# Substitutions in a nanobody against a bacterial HTH hxlR-type domain-containing protein

Target sequence: MTKKISNSEKLFHCPVEATLSQIGGKYKMIILCHLIHDGTLRYNELQKYIPQATAKMLTQQLKELEHDGIIHRKVYPVVPPKTEYSLTERGKTLTDIIHSMRDWGRKYMAGSFEE

Starting nanobody (VHH) sequence: QVQLQESGGGLVQAGGSLRLSCAASGRTSSIIWMGWFRQAPGKEREFVAAVNAGDGSTYNADSVKGRFTISRDNAKNTVSLQMNSLKPEDTAVYYCAAYVEDDDTNLVILYWGQGTQVTVSS

Computed backbone of the complex, before any changes:
């Protein structure tokens, strides 16, 4: 584990709020869902999976996930440069949460998504 | 913007040694990797070695493994390539390279030095 309220020094009101401080955000759980399902992905692959996200927003969400230790970014010294994203061990612990969100969506929002 | 300045090239006999240096200036805190490429006449530019600015891990091309050692100075703005047991086929223009994160887009931009000639005579 690590200090992931690290730079705040503030206590959260409850554990759910603490969790949301790291995985809340417009695209973070969607990014994690793809990394769980598809494994390691390049930046342009994530863009294709989340076309509604602007490049600026996607980049910011990825930077926050990396800062909080949930994903790992690897840059390769090749030409042209290659950047990949993958789950850390900490990030993999979110798998059950994502599955629960998926199960709820399947039960209560049937017809609202592509299978 | 990052600027790269190479030094240390020259003429050397086969079996000899040279040490190349590359000093980086500008936005050096955004450098992820520094390294060396080389280009012999009539050939494509090829990777030689790189060092990670964060964790210090290194990569070497198979053709130079065991003979060339890349290192980063205490200043962290300078990378060196120690080239031992030089062969005529090592003759090339050696280019310093830096992989730099663009703060706005998370893209990685590759910057090149002007190159330094290394000539190994038989």
């Amino acid at each position: 584990m690590t200090k992931k309220i690290s730079n705040s020094e503030k206590l959260f009101h409850c554990p759910v709020e603490a969790t949301l401080s790291q995985i809340g955000g417009k695209y973070k759980m969607i990014i994690l869902c793809h990394l769980i399902h598809d494994g390691t992905l390049r930046y342009n692959e994530l863009q294709k999976y989340i076309p509604q996200a602007t490049a600026k927003m996607l980049t910011q969400q990825l930077k926050e996930l990396e800062h909080d230790g949930i994903i790992h970014r690897k840059v390769y010294p090749v030409v042209p440069p290659k950047t990949e994203y993958s789950l850390t061990e900490r990030g993999k612990t979110l798998t059950d949460i994502i599955h629960s969100m998926r199960d709820w969506g399947r039960k209560y929002m049937a017809g609202s998504f592509e299978e | 913007q990052v600027q790269l300045q190479e030094s240390g090239g020259g003429l050397v006999q086969a079996g000899g040694s040279l040490r190349l240096s590359c000093a980086a200036s500008g936005r050096t805190s955004s450098i992820i990797w520094m390294g060396w490429f080389r280009q012999a006449p009539g050939k494509e530019r090829e990777f030689v070695a790189a060092v990670n600015a964060g964790d210090g891990s290194t990569y070497n091309a198979d053709s130079v493994k065991g003979r060339f050692t890349i290192s980063r100075d205490n200043a962290k703005n300078t990378v060196s390539l120690q080239m031992n047991s030089l062969k005529p086929e090592d003759t090339a223009v050696y280019y310093c390279a830096a992989y730099v994160e663009d703060d706005d887009t998370n893209l990685v931009i590759l910057y090149w030095g002007q190159g330094t000639q290394v000539t190994v005579s038989s």

The site on the HTH hxlR-type domain-containing protein comprised a hydrophobic loop (Pro77, Val78, Val79, Pro81), strand residues (Arg73, Val75, Tyr76, Thr83, Tyr85) and helical residues (Tyr43, Ala55, Lys56, Thr59, Lys63). Numbering is sequential along each chain and follows no antibody scheme. All structures and binding effects were computed rather than measured, and may be mistaken.

The starting binder engaged this site largely through CDR3, which reached from the target's loop to its helical residues. Further contacts came from binder Ile32 and Trp33 in CDR1, Ala50 in CDR2, and Phe37 and Trp112 in the framework. This design served as the first running best.

## Y99M and D104N

The Y99M/D104N mutant was predicted to engage the target far less strongly than the starting design. Binder Tyr99 had lain against target Pro77, Val78 and Pro81 and hydrogen-bonded to the loop backbone, whereas binder Asp104 only grazed target Thr59. The mutant could not be placed reliably; loss of the aromatic ring was a plausible cause.

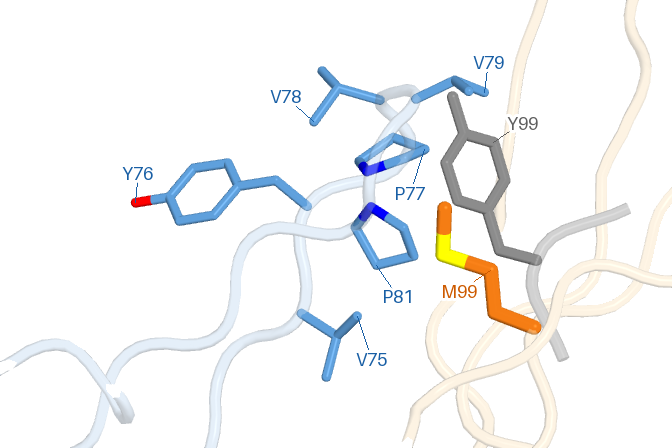
Y99M near target Pro77, Val78 and Pro81, with the old side chain gray, the new one orange and target residues blue. Each close-up shows one of several predicted models, with close polar atoms joined by dashes; the description keeps to bonds found in a majority of the models.

## D103N, T105S and L110M

In the D103N/T105S/L110M mutant, the predicted interaction was greatly weakened. Binder Asp103 and Thr105 had made backbone hydrogen bonds to target Lys63 and Thr59, respectively, and binder Leu110 had rested on target Val79 and Pro81. Flexible methionine may have fitted the loop less well, but no dependable complex emerged to show this.

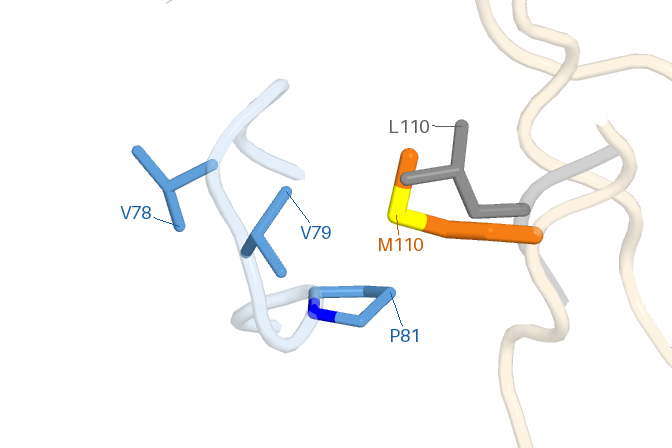
L110M beside target Val78, Val79 and Pro81.

## I32V, Y99L and V108I

According to the structural model, I32V, Y99L and V108I together sharply decreased binding. Binder Ile32 and Val108 had both contacted target Val75, and the mutant's orientation was uncertain. The largest chemical change was Y99L, which kept a hydrophobic side chain but removed the flat ring that probably suited the target's prolines.

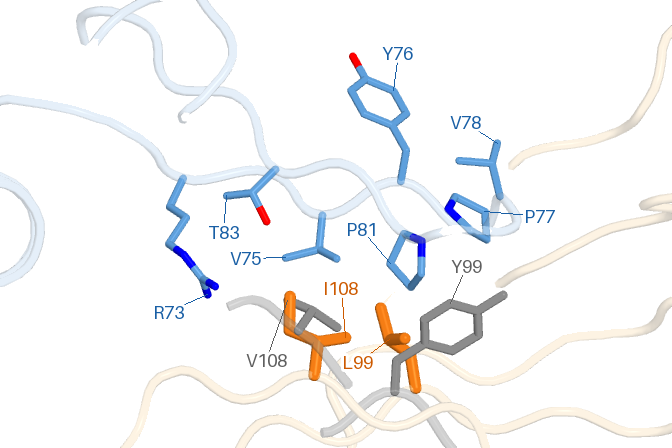
Y99L and V108I with target Val75, Pro77, Val78 and Pro81.

## W33I, D103V and T105V

W33I, D103V and T105V in the binder weakened predicted binding. Binder Trp33 had covered target Val75 and Pro77 and hydrogen-bonded to the Val75 backbone. Isoleucine lacks both the broad ring and its hydrogen-bond donor, although the new contacts were unresolved and the two valines may also have contributed.

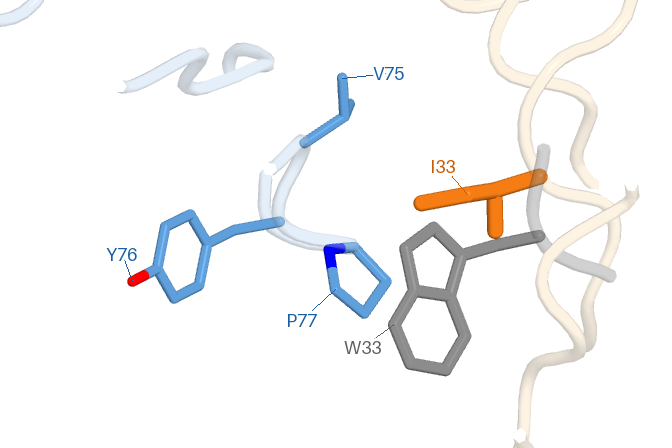
W33I beside target Val75, Tyr76 and Pro77.

## D103S, V108L and L110M

When D103S, V108L and L110M were introduced, the modelled complex was far weaker. Binder Val108 and Leu110 had shared target Pro81, while the backbone of binder Asp103 bonded to target Lys63. No reliable arrangement was found, suggesting that hydrophobicity at binder positions 108 and 110 was not by itself enough.

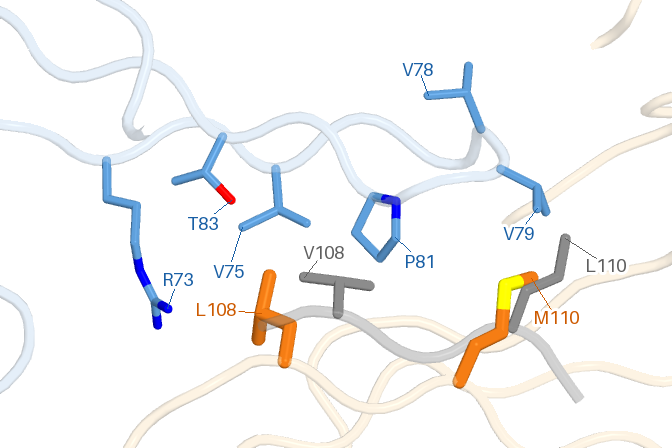
V108L and L110M with target Val75, Val79 and Pro81.

## Y59F and N106D

In predicted binding, the Y59F/N106D mutant underperformed the running best. Binder Tyr59 had only brushed target Lys74 and Pro77, whereas binder Asn106 had contacted target Thr59 and hydrogen-bonded to Tyr85. Exchanging that neutral amide for a charge may have been costly, but the mutant's geometry was too uncertain to tell.

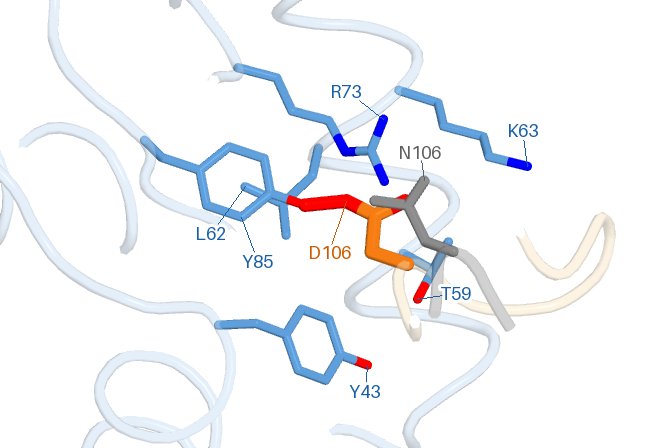
N106D among target Tyr43, Thr59, Lys63 and Tyr85.

## Y59F, Y99I and D103F

The Y59F/Y99I/D103F mutant was expected to engage the target much less strongly than the running best. It lost the ring facing the target loop and an acidic side chain near target Lys63, and had no well-defined binding mode. Either loss could have mattered. The starting design remained the running best.

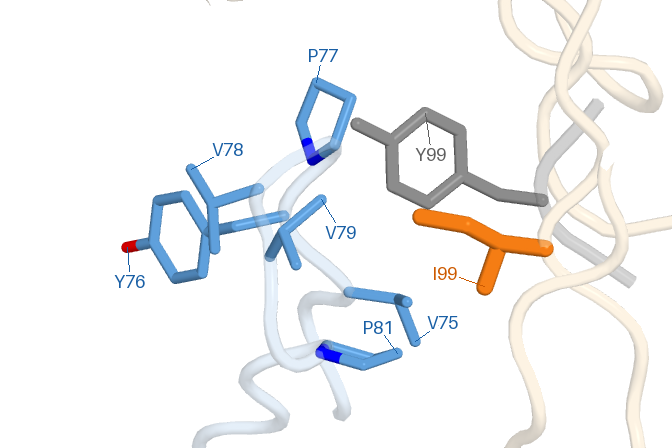
Y99I beside target Pro77, Val78 and Pro81.

## L107P

In the L107P mutant, the computed interaction was strengthened. Binder Leu107 had made no consistent contact, whereas proline settled against target Tyr43 and Thr83. Binder Asp103 also gained a salt bridge to target Lys63, while binder Asn106 lost its hold on target Thr59 and Tyr85. Proline restricts the backbone and may have favored a better-fitting CDR3 shape. This mutant became the running best.

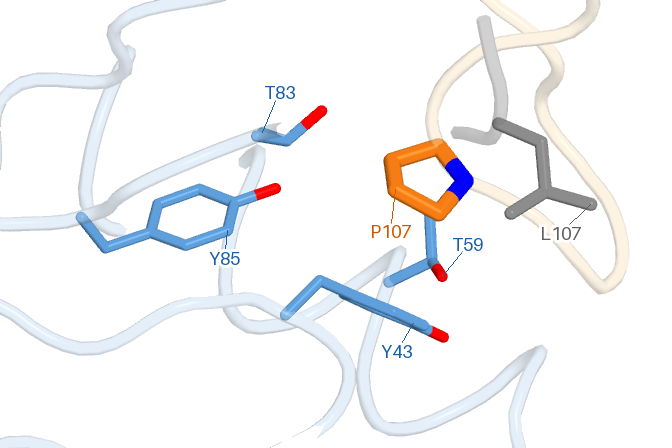
L107P with target Tyr43, Thr59, Thr83 and Tyr85.

## Y99R and L110K

The model indicated that Y99R with L110K greatly decreased binding. Both original binder residues had lain against the target's hydrophobic loop, and the mutant found no convincing placement. The loop's prolines and valines offer no countercharge, so burying arginine and lysine there was probably unfavorable.

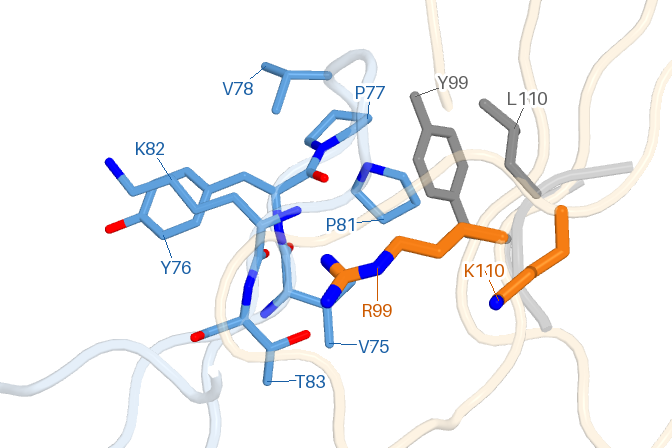
Y99R and L110K, laid onto the earlier design's pose, with target Pro77, Val78 and Pro81.

## Y99R and L110Q

Placing Y99R and L110Q in the binder severely weakened predicted binding. The former contacts with the target loop again gave way to an uncertain arrangement. Neutral glutamine at binder position 110 thus brought no rescue, although its polarity could not be judged apart from the arginine.

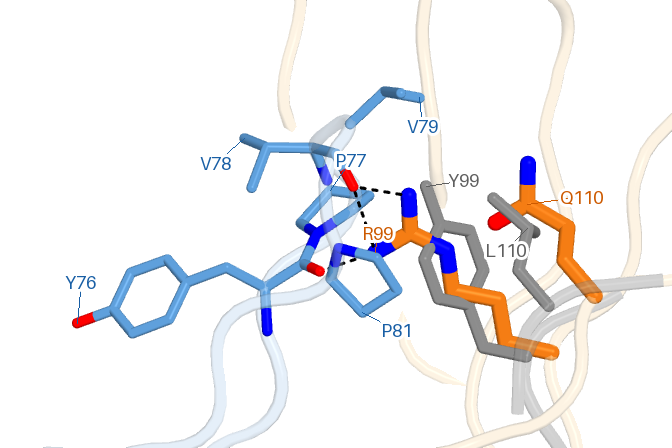
Y99R and L110Q beside target Pro77, Val78, Val79 and Pro81.

## Y99L, P107K and V108I

With Y99L, P107K and V108I introduced, the computed complex was much weaker. The binder gave up both the ring against target Pro77 and the proline against target Tyr43 and Thr83. Those losses were plausible causes, but no new contacts could be assigned with confidence.

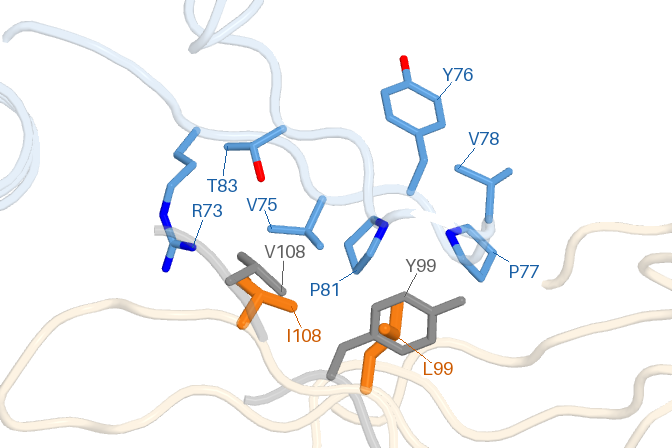
Y99L and V108I near target Val75, Pro77, Pro81 and Thr83.

## I32V

The I32V mutant's predicted binding fell short of the running best. Valine still contacted target Val75, as binder Ile32 had, so the contacts alone did not explain the decline. Being one carbon smaller, it may have filled the space less completely.

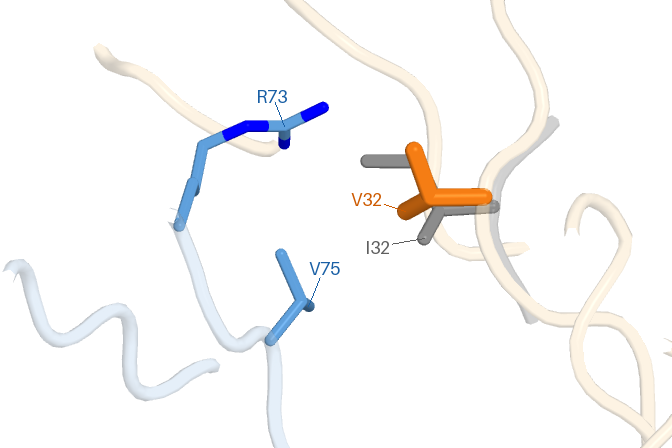
I32V beside target Arg73 and Val75.

## E101D, V108I and I109K

The E101D/V108I/I109K mutant was predicted to engage the target more strongly than the running best. Binder Asp101 kept the salt bridges that glutamate by then made with target Lys63 and Arg73, though not its additional packing. The larger binder Ile108 retained target Val75 and Pro81 and also reached Thr83, a possible source of the gain. Binder position 109 made no stable contact before or after. All three substitutions were carried forward.

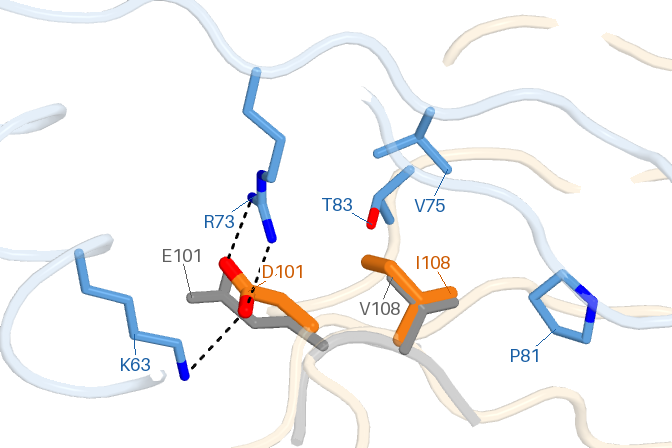
V108I and E101D with target Lys63, Arg73, Val75, Pro81 and Thr83.

## Y99F and L110F

In the Y99F/L110F mutant, the modelled interaction was greatly weakened. Binder Phe99 stayed on target Pro77 and Val78 without tyrosine's hydrogen bonds, and binder Phe110 stayed on target Val79, but neither retained target Pro81. Binder Ile108 also lost target Thr83. The bulkier residue at binder position 110 may have disturbed the fit around the loop.

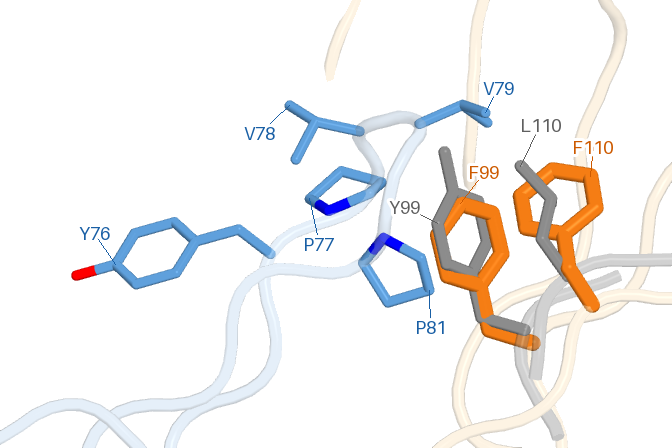
Y99F and L110F beside target Pro77, Val78, Val79 and Pro81.

## Y99F and N106G

According to the model, Y99F with N106G increased binding. Binder Phe99 kept target Pro77, Val78 and Pro81, so the hydroxyl's hydrogen bonds appeared dispensable here. Binder Gly106 lightly touched target Tyr43 and Thr59, where asparagine had no longer made steady contact, and binder Asp103 gained packing against target Thr59. Glycine may have eased the turn beside binder Pro107, but neither substitution was tested alone. Both were carried forward.

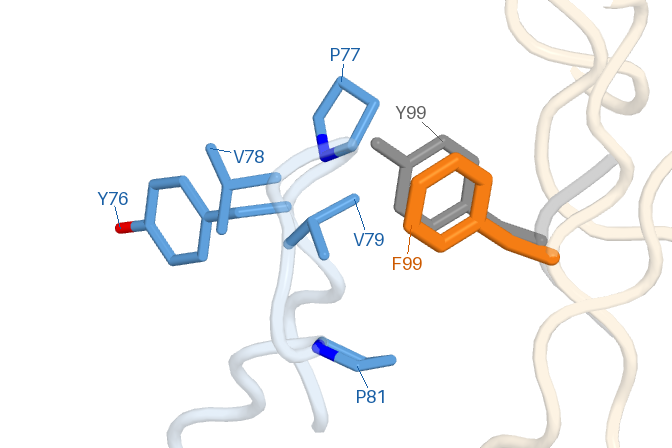
Y99F with target Pro77, Val78 and Pro81.

## I32G and D102V

I32G and D102V in the binder weakened predicted binding by a wide margin. Glycine removed the side chain that had met target Val75, and valine replaced an acidic residue whose backbone had hydrogen-bonded to target Lys63. Either could have contributed, and the mutant had no trustworthy placement.

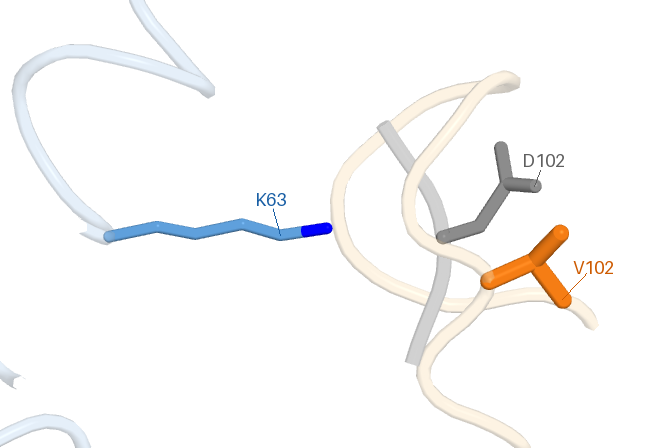
D102V beside target Lys63.

## D104S

When D104S was introduced, the predicted complex was about as tight as before. Binder Asp104 had only skimmed target Lys56, and serine made similarly slight contact with target Ala55 and Lys56, consistent with a peripheral position. The substitution was not kept.

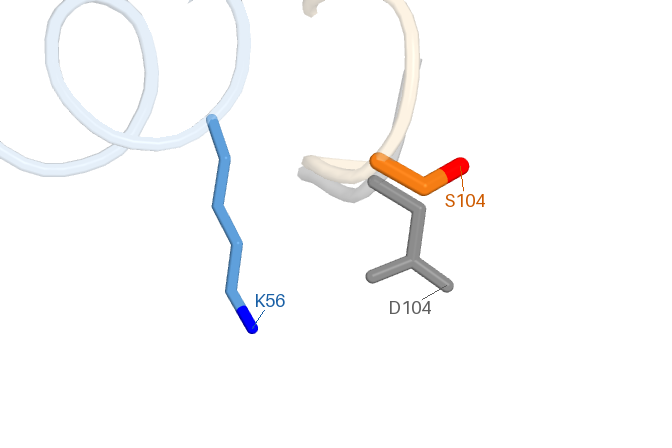
D104S beside target Lys56.

## I32W, A50L and D101R

The computed binding of the I32W/A50L/D101R mutant fell far below the running best. Larger side chains replaced those against target Val75 and Pro77, and a positive charge replaced the acidic partner of target Lys63 and Arg73. Crowding and repulsion were both plausible, although the resulting geometry was unreliable.

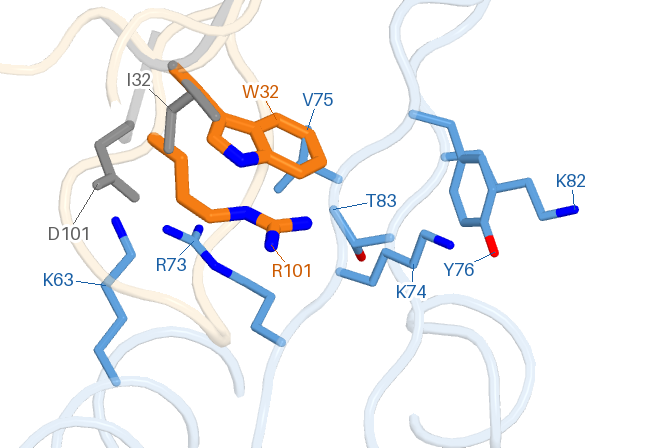
I32W and D101R, laid onto the earlier design's pose, with target Lys63, Arg73 and Val75.

## The design with Y99F, E101D, N106G, L107P, V108I and I109K

The best design overall was: QVQLQESGGGLVQAGGSLRLSCAASGRTSSIIWMGWFRQAPGKEREFVAAVNAGDGSTYNADSVKGRFTISRDNAKNTVSLQMNSLKPEDTAVYYCAAFVDDDDTGPIKLYWGQGTQVTVSS

It was predicted to bind far better than the starting design, and its interface was modelled with moderate confidence.

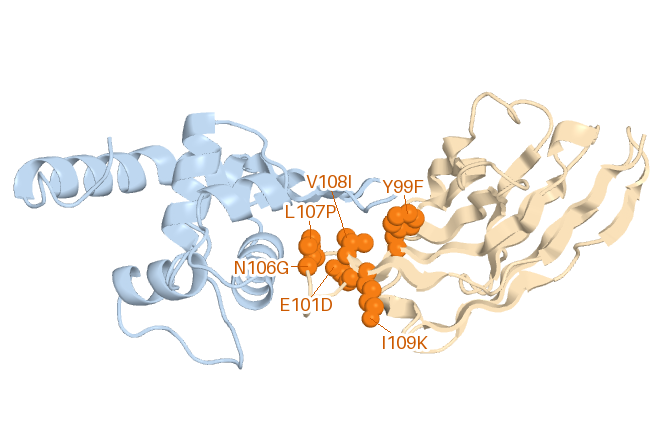
The final complex, with the target pale blue, the binder pale orange and side chains that differ from the start as orange spheres.

## What the predictions favored

The predictions favored closely fitted hydrophobic side chains around the target segment from Val75 to Pro81. Every improved binder kept an aromatic ring at position 99, with or without a hydroxyl, along with Trp33 and Leu110. Isoleucine was preferred to valine at binder position 32 and extended the contacts at 108. Binder Ala50 met target Pro77, and binder Phe37 and Trp112, which were never varied, met target Val79.

Beside this patch, the favored binder offered an acidic residue at 101 to target Lys63 and Arg73, and Pro107, preceded by glycine, to target Tyr43 and Thr83. Binder Asp102 and Asp103 added contacts with the target's helical residues, while binder position 104 tolerated serine.

The predictions disfavored binders with a nonaromatic residue at 99, a polar, charged, more flexible or bulkier replacement for Leu110, a change of size at 32, or a positive charge at 101. Most of these substitutions came in combination, so their individual costs remained inferences.